Target: Suppressor of fused domain protein from Bacillota.

Target sequence: MTRMEAQVHIENYLKSHNIRYAKNVDNGIPHITILYVNCDRCPDNILESCIWFYKDVMEARVYYDQTAANWCRISSHIPELMRLLNYINARVWPRTTDGMGNGLYMPSCLYTSRIYLTEDDRYDITLTSMIPYDFFELAPLESEDFITAYCPSLLDELSPAIFGVLFGRLDTEQTIEYIKKNILHEVD

Starting minibinder sequence: MKKKFLSDEAYELLEELVDLLFSDGVESIEEMYEAVENSGLDTDTEEFSEAFEVILRAFGRHPRRR

Here is the predicted structure of the unmutated complex.
Amino acid sequence: MTRMEAQVHIENYLKSHNIRYAKNVDNGIPHITILYVNCDRCPDNILESCIWFYKDVMEARVYYDQTAANWCRISSHIPELMRLLNYINARVWPRTTDGMGNGLYMPSCLYTSRIYLTEDDRYDITLTSMIPYDFFELAPLESEDFITAYCPSLLDELSPAIFGVLFGRLDTEQTIEYIKKNILHEVD
Amino acid sequence: MKKKFLSDEAYELLEELVDLLFSDGVESIEEMYEAVENSGLDTDTEEFSEAFEVILRAFGRHPRRR
């Protein structure tokens, strides 16, 4: 599958699901931008997303808005945030619940994600995933659900943990316990 | 409990603006300004200014390639 075919497939998915988007080409690299409104927990109830179509792989990113970036820029708790993100990257994956609200489903083990604070002066807390077009061809609908639903949902659910640490309301260990109970649903 | 930093009026308008401005693959800010001009929306309000700024930042603010 070519990147053009993958982009068309994703645009058809977005249209059929009434997901509004913008598109552009930047230095020869096509991309899609999505603005998620009505989030429950993130700053301003907004998540921003872009999907970059490189030659052999797409990269999907979702990130908090400028309000969150401004908070990161002034926080004295960045080292604690880095420890939290290390734990999240090791133990937490994008998930969904069943239609009854029971438990979390792991996405296919073929999907991975990373969350990081950008290394520049933009201070974006970003969840990113890379999907080769050959893999996308095998499971396009699952890939599209992962990019447009599971990844934004996880970042929204993580918001109380992330900003609790950034504001100094929780230390890293307290925040890990929050994640175990409220996101991973561990019993003990 | 949810925290909302936009007013309820600005948030409702934001939903309408996303529907209006992020149509089927809008490609330029000029298209967005034209759609606003043709919409009949009252652009002289604080809630419009707040909501529209969110749209403009999202459209023009892409995370860097690693």

No experiment stands behind the structures or binding outcomes described here; all are computed predictions.

## Variant 1

I55V with R61D likely left complex formation unaffected, and the starting design remained the current lead. Binder Arg61, in helix 3, had formed salt bridges with target Glu48 and Asp124 and contacted target Tyr63 and Gln66. Aspartate gave these up but paired with target Arg122, previously a nearby like charge, which may have offset the loss. Binder position 55 only grazed target Leu35 with either side chain.

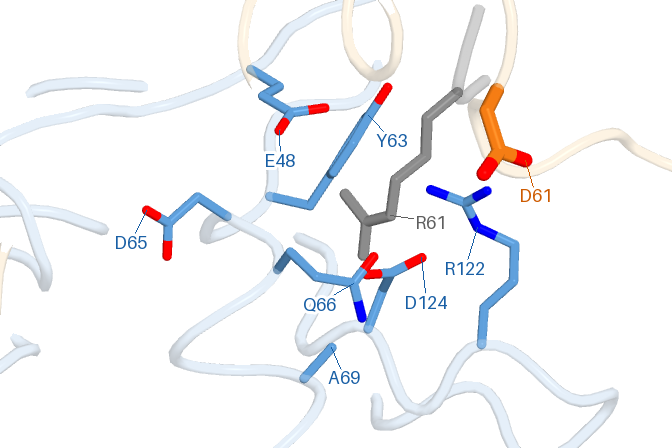
R61D near target Glu48, Arg122 and Asp124, with the old side chain gray, the new one orange and target residues blue. Dashes in these pictures mark polar contacts in a single prediction; the text goes by what most predictions agree on, which may be fewer bonds.

## Variant 2

In silico, the affinity of the L14Q/F59V/R61D variant declined relative to the current lead. Binder Leu14, in helix 1, had rested on target Val37 and Ile46, and binder Phe59, in helix 3, on target Ala22. The variant could not be placed reliably. Because R61D had been tolerated in variant 1, reduced hydrophobic packing at position 14 or 59 was the likelier cause.

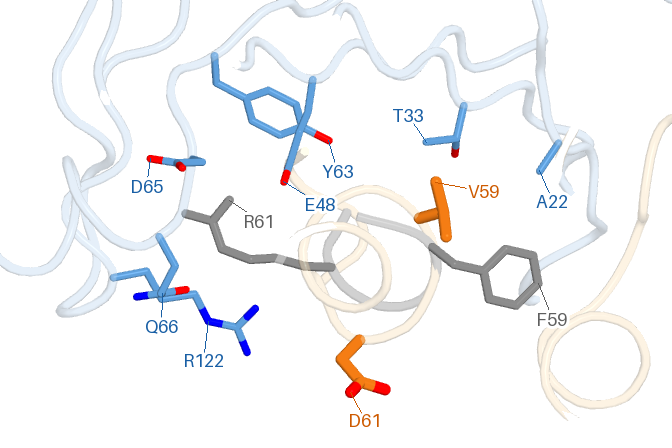
R61D and F59V with target Ala22, Thr33, Glu48 and Arg122.

## Variant 3

The predicted binding outlook for H62G was neutral, and the mutation was not kept. Binder His62, in helix 3, had lain against target His31, Thr33 and Trp52. Glycine removed that packing, but its backbone hydrogen-bonded to target Arg61, and binder Pro63 reached target Ile29. The histidine ring appeared dispensable.

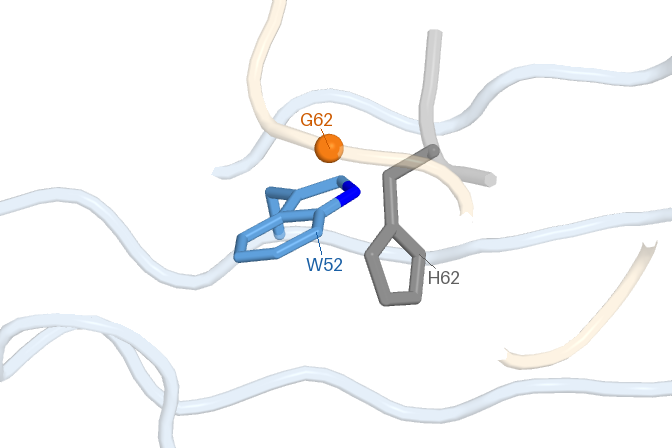
H62G beside target Trp52, with the old binder laid onto the new pose.

## Variant 4

Between K2Y/V18I/D19W and the current lead, the predicted binding advantage went to the lead. In binder helix 1, Val18 had packed against target Arg20 and Asp19 had formed a salt bridge with it; binder Lys2 had no stable partner. No dependable pose emerged. Replacing the carboxylate with a bulky indole may have hurt, but the three mutations were not separated.

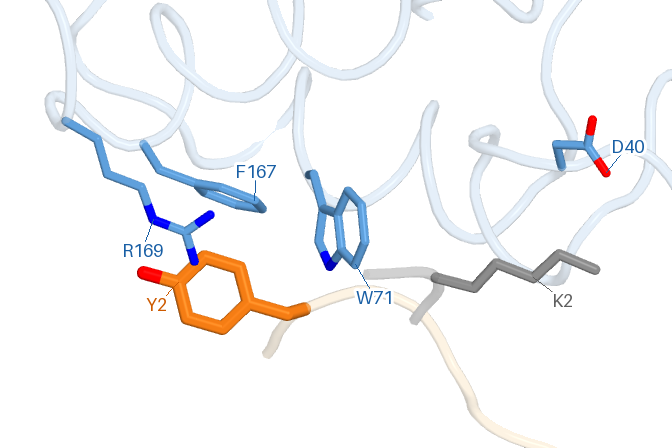
K2Y near target Trp71, Phe167 and Arg169, with the variant laid onto the earlier design's pose.

## Variant 5

Predicted binding after K3W and K4L was about the same, so the current lead stood. Both lysines, in the binder's N-terminal loop, had only brushed target Asn45. The tryptophan settled against target Pro43, Trp71, Phe163 and Phe167, while the leucine contacted target Asp44 through packing and a backbone hydrogen bond. Losses elsewhere, including binder Arg57 against target Gln66, may have cancelled the added hydrophobic contact.

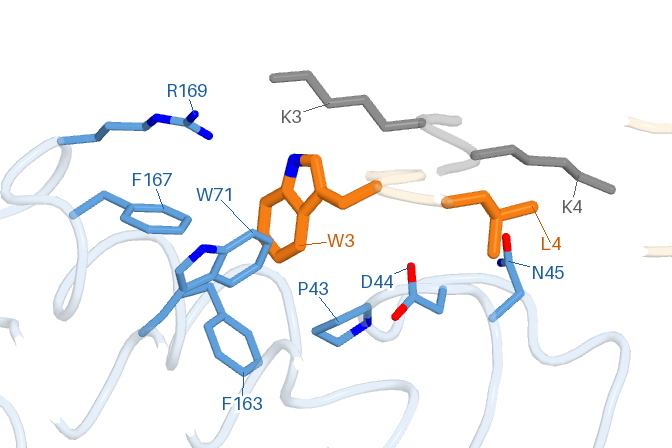
K3W and K4L with target Pro43, Asp44, Trp71 and Phe167, the old binder laid onto the new pose.

## Variant 6

F5L with Y11H was predicted to favor complex formation, and this variant became the current lead. In the binder's N-terminal loop, Leu5 kept the phenylalanine's contact with target Trp71 and added target Asp44. In binder helix 1, Tyr11 had hydrogen-bonded to the target backbone at Asn38 and Asn45; histidine bonded to it at Val37 and Asp44 and also packed against that valine. The smaller side chains may have fitted these target loops better, although neither could be credited alone.

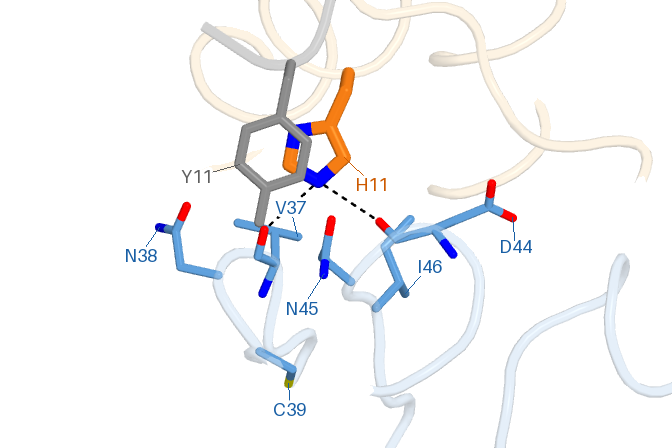
Y11H with target Val37, Asn38, Asp44 and Asn45.

## Variant 7

The computed affinity of the D19E/F22Q variant fell below that of the current lead. Binder Phe22, in helix 1, had covered target Arg20, Tyr21, Ala22, Thr33 and Leu35. Glutamine hydrogen-bonded to the backbone of target Arg20 but no longer reached the last three, and binder Gly25 lost its backbone bond to target Tyr21. Binder Glu19 formed a salt bridge with target Arg20, which aspartate had only skimmed in this lead, but that apparently could not make up for the aromatic ring.

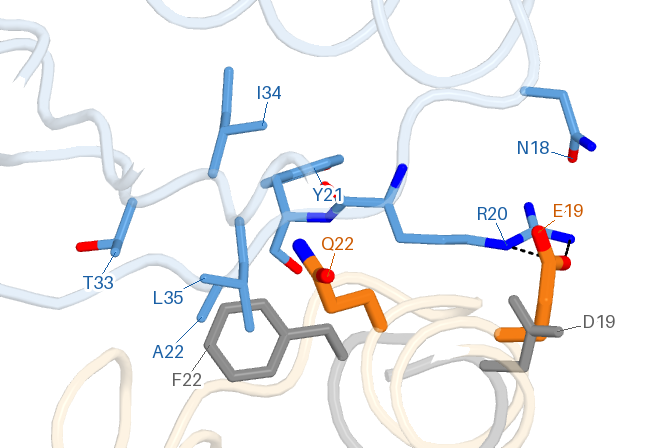
F22Q and D19E with target Arg20, Tyr21, Ala22, Thr33 and Leu35.

## Variant 8

For H62G, now made in the F5L/Y11H background, the predicted binding outlook was again neutral, and the current lead stayed. Histidine packing against target His31, Thr33, Cys50 and Trp52 gave way to glancing contact with target Asp26 and Trp52. A side chain with many neighbors could evidently contribute little net benefit.

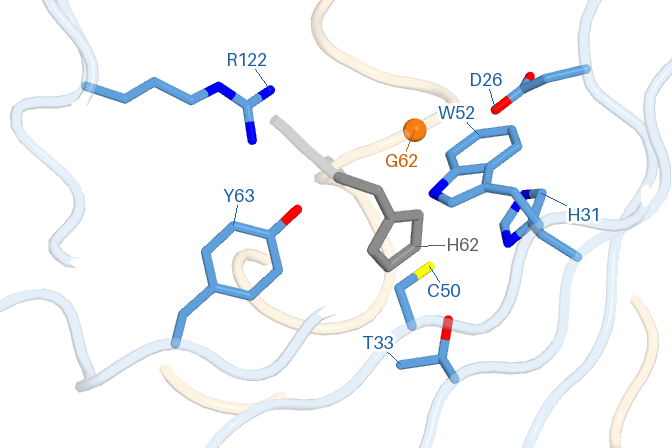
H62G with target Asp26, His31, Thr33, Cys50 and Trp52.

## Variant 9

L5V/L6F ceded the advantage in modelled binding to the current lead. Binder Val5 still met target Asp44 but touched target Thr67 in place of Trp71. Binder Phe6 lay against target Ile46, losing the leucine's packing and backbone hydrogen bond with target Asp44. Either the shorter valine or the bulkier phenylalanine may have unseated the N-terminal loop.

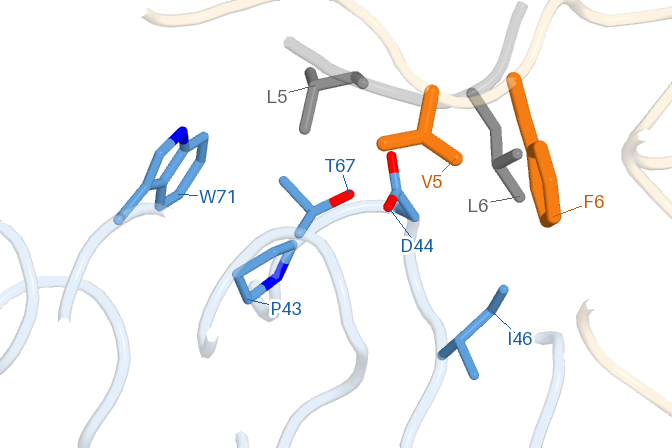
L5V and L6F with target Asp44, Ile46, Thr67 and Trp71.

## Variant 10

Binding after E15L and E27M was predicted to be weaker, and neither was kept. In binder helix 1, Leu15 packed against target Val37, which glutamate had scarcely reached. Binder loop residue Glu27 had formed a salt bridge with target Lys23, whereas methionine found no lasting partner. The bridge from binder Asp24 to target Arg20 also disappeared, so lost charge pairing plausibly outweighed the new packing.

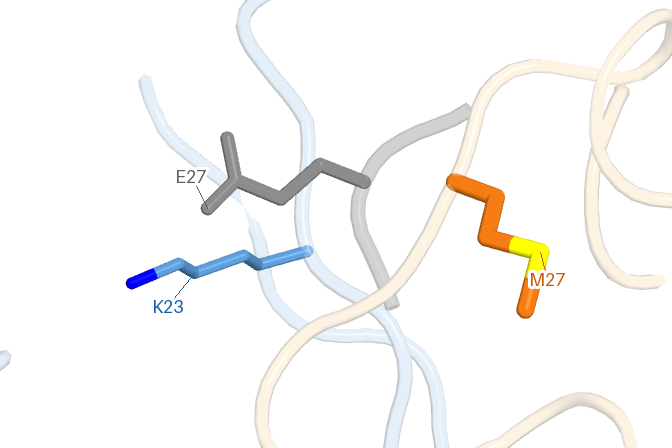
E27M beside target Lys23.

## Variant 11

L5A with L14Q was predicted to strongly disfavor complex formation, leaving the current lead in place. Binder Leu5 had contacted target Asp44 and Trp71, and binder Leu14 target Val37 and Ile46. As with the earlier variant containing L14Q, the bound arrangement was uncertain. Truncating one leucine and making the other polar probably removed important hydrophobic anchoring, though their shares were unresolved.

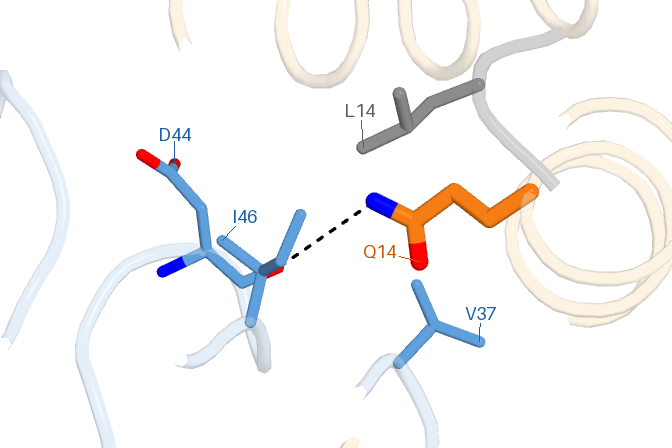
L14Q with target Val37, Asp44 and Ile46.

## Variant 12

In silico, the affinity of the K2R/K3T/H62G variant improved over the current lead, and all three mutations were carried forward. Binder Lys2 had only grazed target Trp71; arginine formed a salt bridge with target Asp44, a hydrogen bond to target Thr67 and a backbone bond to target Asn70. Binder Thr3 kept the packing against target Trp71 and added a backbone bond to it, while shedding the lysine's contact with target Phe167 and its proximity to the positive target Arg169. Binder Gly62 again gave up the histidine's packing. Since H62G alone had been neutral in this lead, the gain probably came from the N-terminal pair.

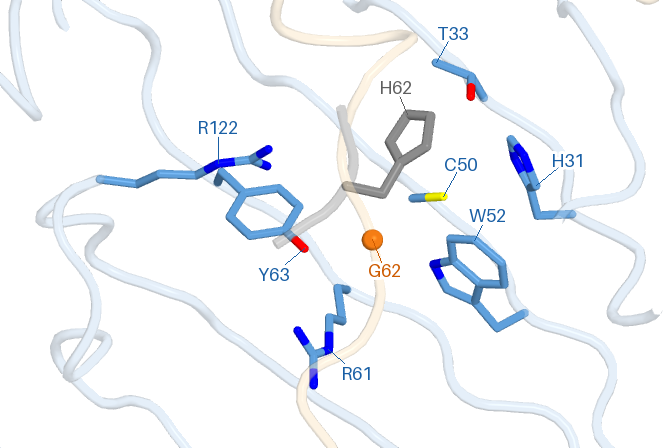
H62G with target His31, Trp52, Arg61 and Arg122.

## Variant 13

The predicted binding outlook for S23G was positive, and it joined the current lead. Binder Ser23, in the loop after helix 1, had made only marginal contact with target Arg20. Glycine formed a backbone-to-backbone hydrogen bond with target Tyr21, replacing one from binder Phe22. Binder Asp24 took over the salt bridge to target Arg20 from binder Asp19 and reached target Lys15, although binder Arg2 lost its bridge to target Asp44. Glycine's wider range of backbone angles may have let the loop sit better.

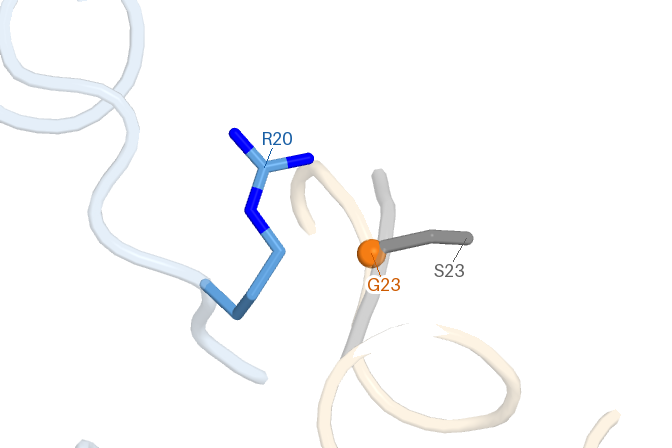
S23G beside target Arg20.

## Variant 14

Between G25Q/D44S/E50D and the current lead, computed binding favored the lead. Binder Gly25 had paired its backbone with that of target Tyr21. Glutamine lost this bond, and neighboring binder Asp24 let go of target Lys15 and Arg20. Binder positions 44 and 50 had no steady target contact before or after, which pointed to a distorted loop at position 25 without excluding effects on the binder's fold.

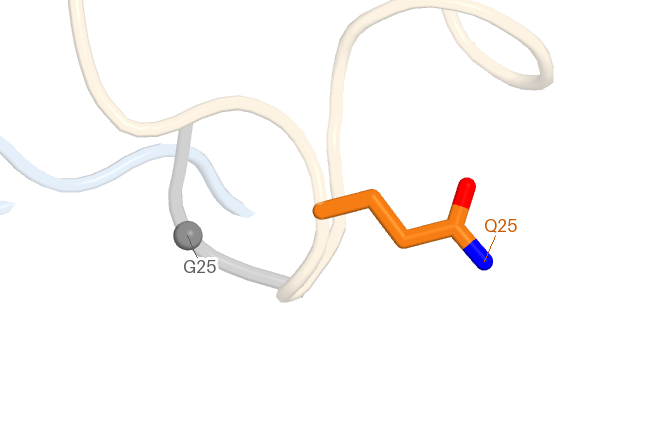
G25Q, with the old binder laid onto the new pose and no target residue close enough to draw.

## Variant 15

Predicted binding after K4E and P63S was stronger, and the variant became the current lead. Binder loop position 4 lightly touched target Thr67 with either charge. In binder helix 3, Pro63 had rested against target Trp52, whereas serine only brushed target Asp26 and His31. These contacts did not explain the improvement.

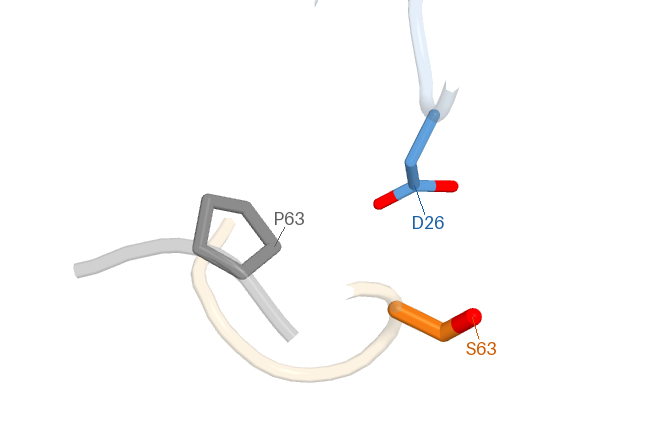
P63S near target Asp26, with the old binder laid onto the new pose.

## Variant 16

E15D likely left complex formation unaffected and was not adopted. Both acids at this helix 1 position of the binder lay against target Val37, suggesting that the contact did not need glutamate's extra methylene.

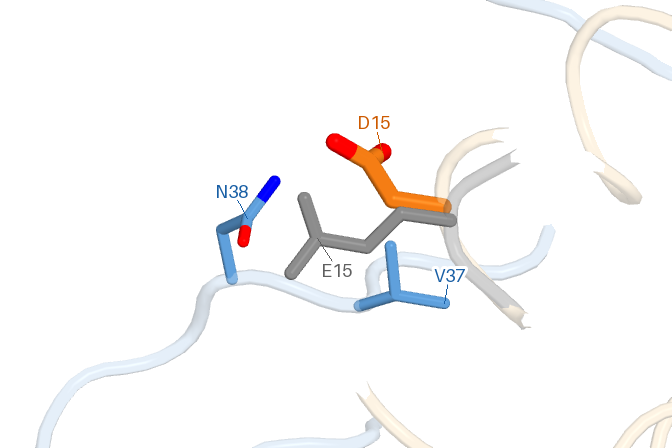
E15D with target Val37 and Asn38.

## Final design

The best design was variant 15, which carried K2R, K3T, K4E, F5L, Y11H, S23G, H62G and P63S. It was predicted to bind far better than the starting design, with a confidently modelled interface.

Final sequence: MRTELLSDEAHELLEELVDLLFGDGVESIEEMYEAVENSGLDTDTEEFSEAFEVILRAFGRGSRRR

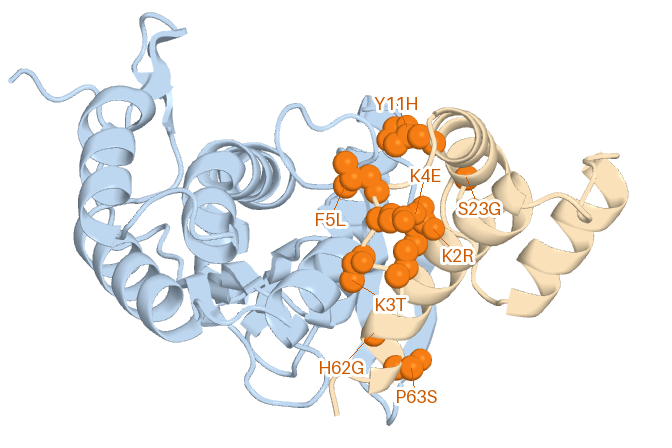
The whole final complex, with the target pale blue, the binder pale orange and side chains that differ from the start as orange spheres.

## What the predictions favored

At the binder's N-terminus, the predictions favored Arg2 with Thr3, whose backbones bonded to target Asn70 and Trp71, and leucines at positions 5 and 6 against target Asp44, the former also reaching target Trp71. In helix 1 they favored a compact hydrogen-bonding histidine at 11 (introduced with Leu5), a hydrophobic leucine at 14 against target Val37 and Ile46, and an aromatic ring at 22 across target Arg20 to Ala22.

The following binder loop did best with glycines at 23 and 25, pairing backbones with target Tyr21, and acids at 24 and 27, facing target Arg20 and Lys23. Helix 3 was more permissive: binder Arg61 bridged target Glu48 and Asp124 but appeared replaceable, and small residues sufficed at 62 and 63.

The predictions argued against polar replacements at binder positions 14 and 22, side chains smaller than leucine at 5, and loss of binder Gly25 or Glu27, although each warning came from variants with several mutations. Added hydrophobic bulk at positions 3 and 4 brought no predicted benefit.